Target: bacterial large ribosomal subunit protein bL21

Target sequence: MFAIIQTGGKQVKVTEGQEIYVEKLDVEAGDTFEFTEVLATSDKIGHPYVEGAKVVAEVIKQGRQRKIIVFKYKRRKNYRRKQGHRQAYTKLVVKSIQG

Starting minibinder sequence: GMSLEEFEELLEYEMDYLETLENILEIVADYIEELKRDGSRAARREERYIKRAYRSFRRIEERVRRMVERMEREFERREREAHQ

A model of the two together, with the target as the first chain:
């Protein structure tokens, strides 16, 4: 059984027991967090959200990712782009999918 | 009753929803392939179950896509009339 949730502008597939990384949430480690923007479950799809569905998760930690600065070259454009950004994230473990 | 501006906003909402449905279908298809590669008894049972869901979601996506296409044609028609 899975759910697909909307979080941080993204669609994320989750299953019970899965550890997931999402865009930073205003939570603390040990907190319970409920994702209510459930786009789909194994047997339902919403318009846009499945009514009454939720994904309950426990917050493991807050963190920031390291990003490698990437120079992008395109033969057509031959341009460079520098990206030095550490994305804040929240790590959670999915406890239950309800609905 | 609905103004051209209100109709445009509704169309934009439905187009965003259609894009979300397409993303959902892709996610589910990728999961089906993952289950196929696993090959375990549990994975094969899950695969059959998820394929039924995929087909159902695909039918919904097709209905929404057709609705959006109709709305696009109607919007273009109304926009042309508004400029006359």
């Amino acid at each position: 059984m899975f759910a697909i949730i909307q979080t941080g502008g993204k669609q994320v597939k989750v299953t019970e027991g899965q550890e997931i990384y999402v865009e930073k949430l205003d939570v603390e480690a040990g907190d319970t967090f409920e994702f209510t923007e459930v786009l789909a479950t194994s047997d339902k799809i919403g318009h846009p959200y499945v009514e009454g569905a939720k994904v309950v998760a426990e917050v493991i930690k807050q963190g920031r990712q390291r990003k490698i600065i990437v120079f992008k070259y395109k033969r057509r454009k031959n341009y460079r782009r520098k990206q030095g950004h550490r994305q804040a994230y929240t790590k959670l473990v999915v406890k239950s999918i309800q609905g | 009753g609905m103004s051209l501006e209100e109709f445009e906003e509704l169309l934009e909402y439905e187009m965003d929803y259609l894009e979300t449905l397409e993303n959902i279908l892709e996610i589910v298809a990728d999961y089906i392939e993952e289950l196929k590669r696993d090959g375990s008894r549990a994975a094969r049972r899950e695969e059959r179950y998820i394929k039924r869901a995929y087909r159902s979601f695909r039918r919904i996506e097709e209905r929404v896509r057709r609705m959006v296409e109709r709305m696009e044609r109607e919007f273009e028609r109304r926009e042309r009339e508004a400029h006359q």

Nothing here is measured in a lab: the structures are computed, and every effect is judged from the predicted interface.

## Variant 1

Problem: What does Y17N+V28W, in the binder's first helix, do to the starting design?

Solution: Predicted binding is reduced. Y17 hydrogen-bonds to the backbone of target G46 and rests against H47 and P48, while V28 meets target F2. The variant cannot be placed reliably. Losing one ring or crowding in another could be responsible.

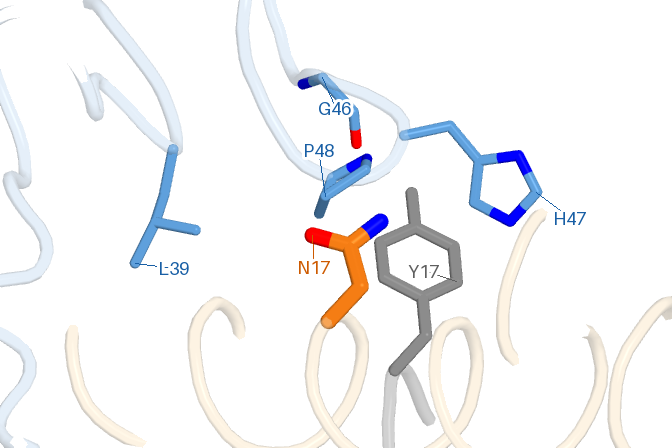
Y17N overlaid on the earlier pose near target L39, G46, H47 and P48, with the old side chain gray, the new one orange and target residues blue. These views use one predicted model apiece and draw its polar contacts as dashes; the text goes by what most predictions agree on, which may be fewer bonds.

## Variant 2

Problem: How does F57E, in the second helix, fare?

Solution: It ranks lower, so the starting design remains the incumbent. F57 lies against target A40, K44 and I45, whereas glutamate yields no dependable binding mode. Burying a charge in place of the ring is probably costly.

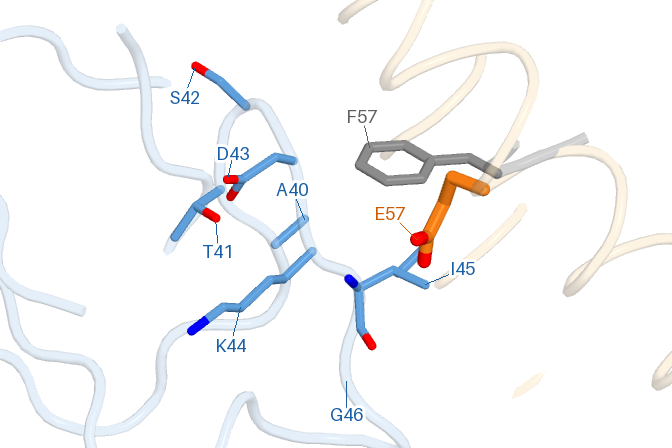
F57E overlaid on the earlier pose, near target A40, K44 and I45.

## Variant 3

Problem: What follows from I60T, in the second helix?

Solution: Predicted binding is greatly improved, making this the incumbent. Threonine touches target I45 just as isoleucine does, and binder Y31 loses its contact with target F2. A smaller, more polar residue may suit this spot, but the contacts do not explain the gain.

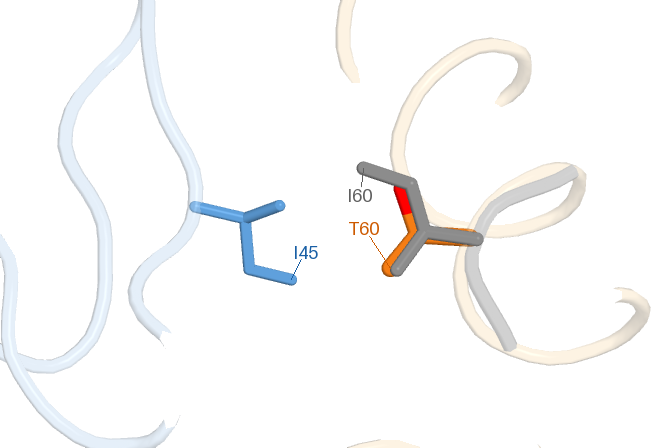
I60T beside target I45.

## Variant 4

Problem: What if the same position takes T60V?

Solution: The predicted effect is strongly negative. T60 meets target I45, but with valine the binder's placement is uncertain. The two residues are similar in size and shape, which suggests that the hydroxyl matters, although no hydrogen bond from it to the target appears.

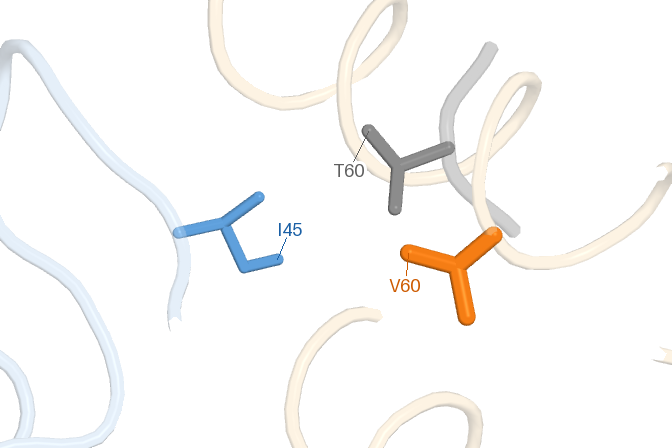
T60V overlaid on the earlier pose, beside target I45.

## Variant 5

Problem: How does F57N compare with the incumbent?

Solution: It ranks far lower. The F57 ring now sits among target F2, A40 and I45, and no convincing complex forms with asparagine. A short polar amide is probably a poor match for this nonpolar patch.

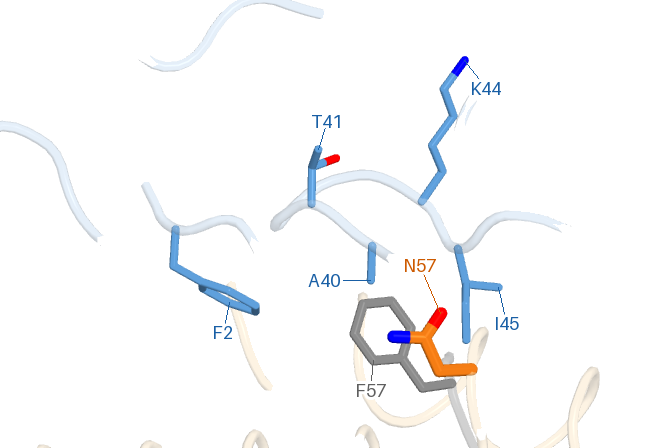
F57N among target F2, A40 and I45.

## Variant 6

Problem: What is the effect of Y31R, in the first helix?

Solution: It is predicted to be very harmful. Y31 lies along target K13, while the arginine variant has no reliable placement. Exchanging a flat ring for a positive charge next to lysine may both cost packing and add repulsion.

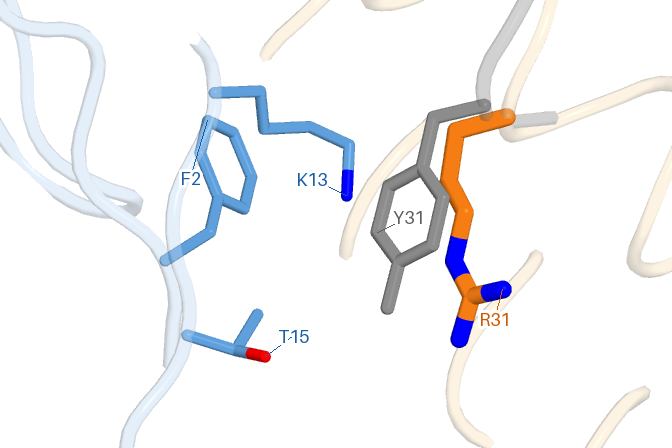
Y31R near target F2, K13 and T15.

## Variant 7

Problem: Where does E46M, in the second helix, rank?

Solution: Far lower than the incumbent. E46 only grazes target M1, yet methionine leaves the complex uncertain. So slight a contact does not explain the drop, though the position may favor a polar or charged residue.

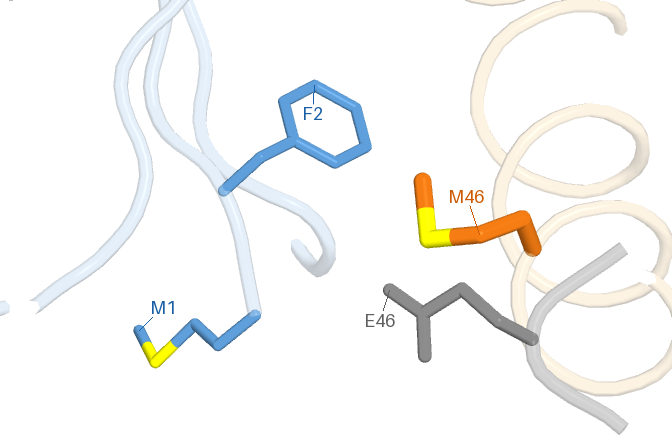
E46M overlaid on the earlier pose, near target M1 and F2.

## Variant 8

Problem: What does Y13F+Y49V, one change in each helix, do?

Solution: Predicted binding is sharply reduced. Y13 touches target H47 and hydrogen-bonds to its backbone, while Y49 meets target S42 and hydrogen-bonds to D43. Neither new side chain can make such a bond, and the variant cannot be positioned with confidence. Either loss could matter.

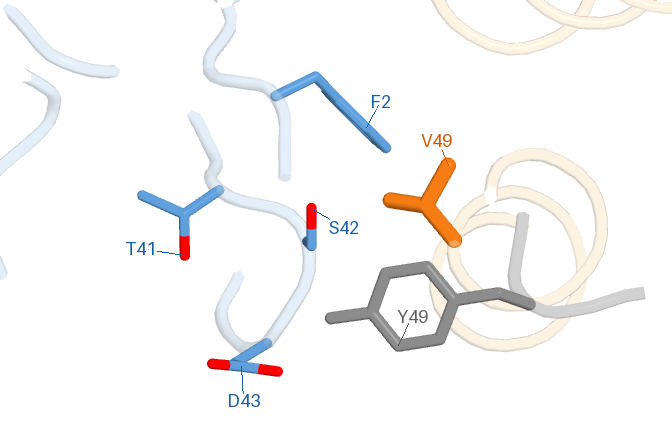
Y49V overlaid on the earlier pose, near target S42 and D43.

## Variant 9

Problem: How does E46F+I50V, a turn apart in the second helix, fare?

Solution: The pair is predicted to be highly deleterious. In the incumbent, E46 brushes target M1 and I50 leans on target F2, but the variant's contacts are uncertain. Replacing the glutamate with a hydrophobic residue may hurt again, though the share of I50V is unknown.

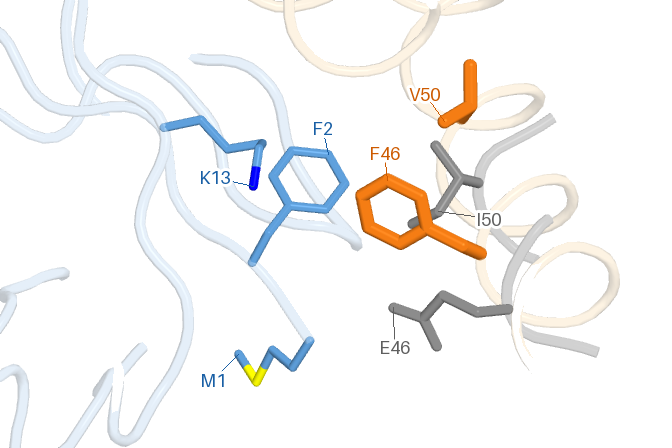
E46F+I50V overlaid on the earlier pose, near target M1, F2 and K13.

## Variant 10

Problem: What comes of E14M+I27E, both in the first helix?

Solution: The variant ranks much lower. E14 hydrogen-bonds to target H47, and I27 covers target strand residues I4, Q11 and K13. No trustworthy arrangement emerges after the changes. Methionine gives up a polar group and glutamate brings charge to a packed position, so either may contribute.

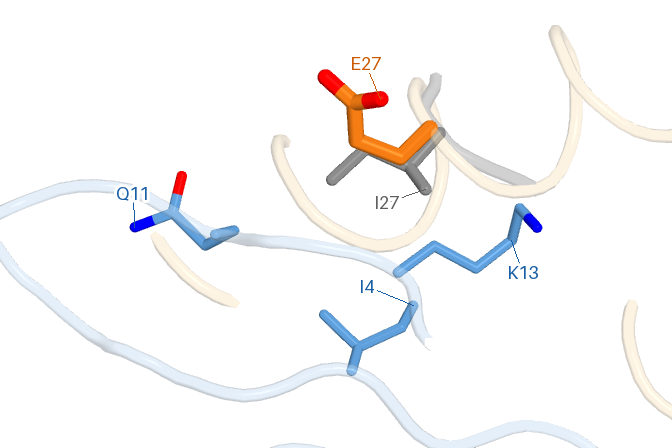
I27E overlaid on the earlier pose, against target I4, Q11 and K13.

## Variant 11

Problem: How does Y13M+I24V, also in the first helix, compare?

Solution: Its predicted effect is strongly negative. Y13 bonds to the backbone of target H47, and I24 reaches target I4 and I45. The variant has no clear binding mode. The missing tyrosine, the shorter reach of valine, or both may be the cause.

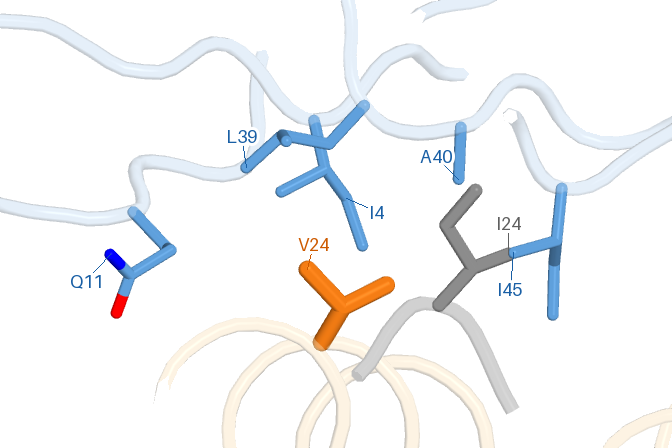
I24V near target I4, L39 and I45.

## Variant 12

Problem: What happens with F57W?

Solution: Predicted binding is greatly reduced. Phenylalanine fits among target F2, A40 and I45, whereas tryptophan gives no reliable fit. Together with the glutamate and asparagine results, this suggests that the site needs a nonpolar side chain of limited size.

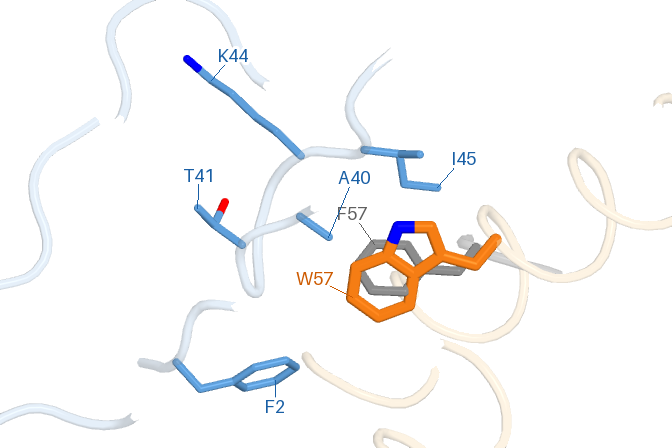
F57W among target F2, A40 and I45.

## Variant 13

Problem: What is the effect of I50A, in the second helix?

Solution: It is predicted to be highly beneficial, and joins I60T in the incumbent. I50 rests on target F2, which alanine only skims. However, binder Y31 and A53 now meet F2, and E46 hydrogen-bonds to the backbone of target M1. Removing bulk seems to let the neighbors settle around the target's N-terminus.

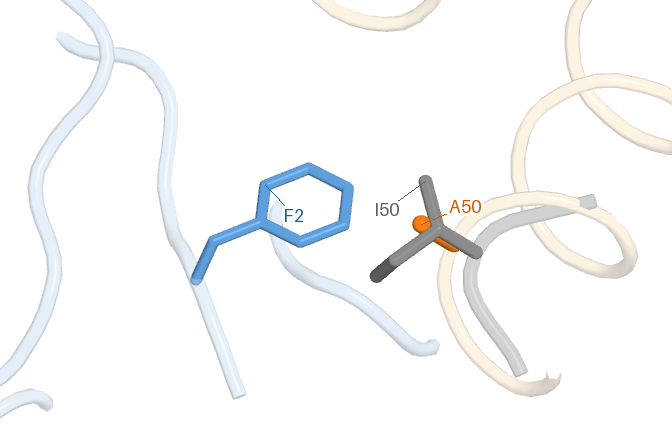
I50A beside target F2.

## Variant 14

Problem: Where does A53H, one turn farther along, rank?

Solution: It ranks far lower. A53 sits against target F2, and with histidine the binder's position is in doubt. There is probably too little room for an imidazole ring.

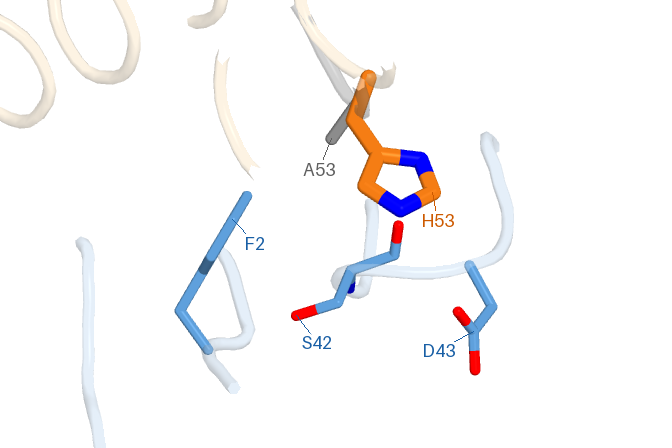
A53H near target F2, S42 and D43.

## Variant 15

Problem: What does Y13F+Y49V do now that the incumbent carries I50A?

Solution: Predicted binding is improved, and both changes are kept. F13 gives up the backbone hydrogen bond to target H47 but lies against both H47 and P48. Y49 has no consistent target contact in this background, and V49 just brushes target S42. The pair may now be favorable because Y49 no longer has a bond to target D43 to lose, though neither change can be credited alone.

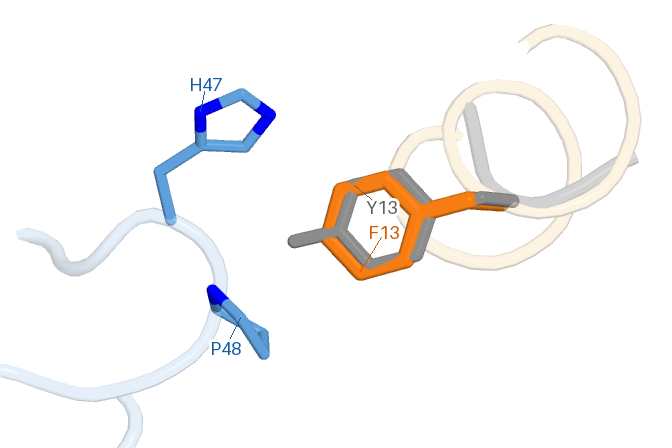
Y13F beside target H47 and P48.

## Variant 16

Problem: How does L21Y, in the first helix, fare?

Solution: It is predicted to be very harmful. L21 makes a nonpolar contact with target I45, while the tyrosine variant cannot be placed reliably. The larger ring probably crowds this target loop.

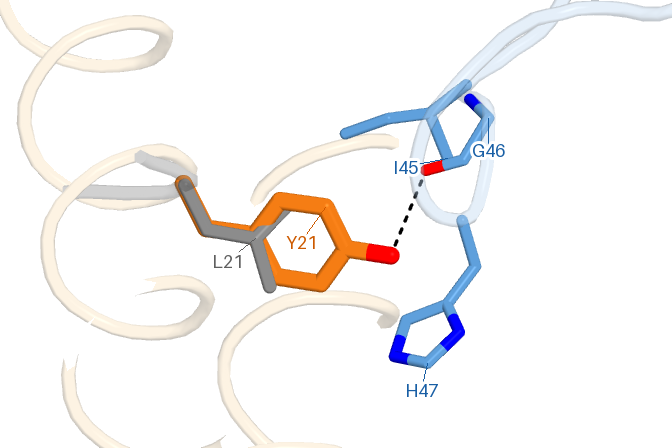
L21Y near target I45, G46 and H47.

## Variant 17

Problem: What follows from E46I?

Solution: Predicted binding is sharply reduced. E46 touches target M1 and bonds to its backbone, whereas isoleucine meets target F2 and S42 and the binder shifts. Binder I24 gains contact with target I45, I27 with target I4, and R45 forms a salt bridge with target D43. Meanwhile, F13 leaves target H47 and P48, and E14 loses its bond to H47. These losses, with the M1 bond, apparently outweigh the gains.

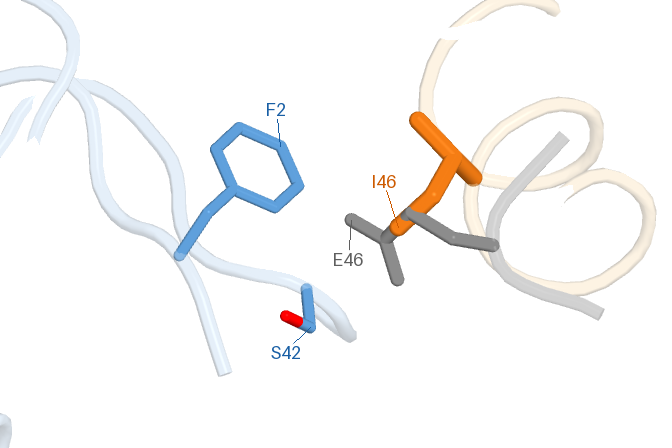
E46I near target F2 and S42, with the old binder overlaid on the new pose.

## What the target wants

The best design is variant 15, which carries Y13F+Y49V+I50A+I60T, ranks far higher than the start and has a confidently predicted interface.

Final sequence: GMSLEEFEELLEFEMDYLETLENILEIVADYIEELKRDGSRAARREERVAKRAYRSFRRTEERVRRMVERMEREFERREREAHQ

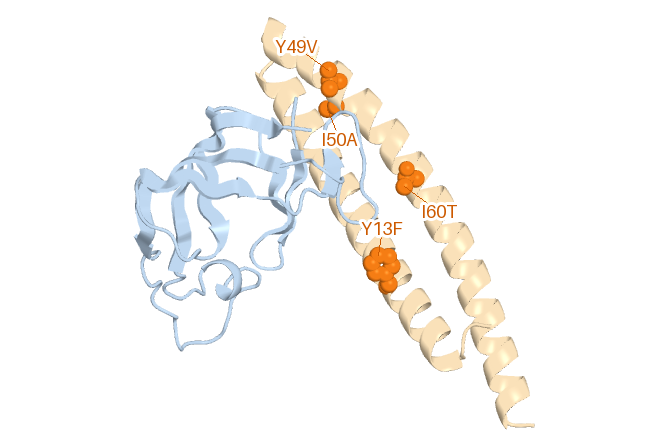
The final complex, with the target pale blue, the binder pale orange and the side chains of Y13F+Y49V+I50A+I60T as orange spheres.

On the binder's first helix, the predictions favor aromatic F13 and Y17 against target H47 and P48, with hydrogen bonds from E14 to H47 and from Y17 to the target G46 backbone. Binder T20, N23, I24 and I27 cover the target's strands, L21 meets target I45, and V28 and Y31 meet target F2. Leucine at 21 and tyrosine at 31 are supported by single changes, while the rest are tested only in pairs or not at all.

On the second helix, they favor phenylalanine at 57 for the target's F2, A40 and I45 patch, small alanines at 50 and 53 beside target F2, glutamate at 46 for the target M1 backbone, and threonine over isoleucine or valine at 60.

They disfavor extra bulk at binder positions 21, 53 and 57, polar residues at 57, arginine at 31 and hydrophobic residues at 46. Context also counts, since the same pair of changes at 13 and 49 ranks lower with I50 and higher with A50.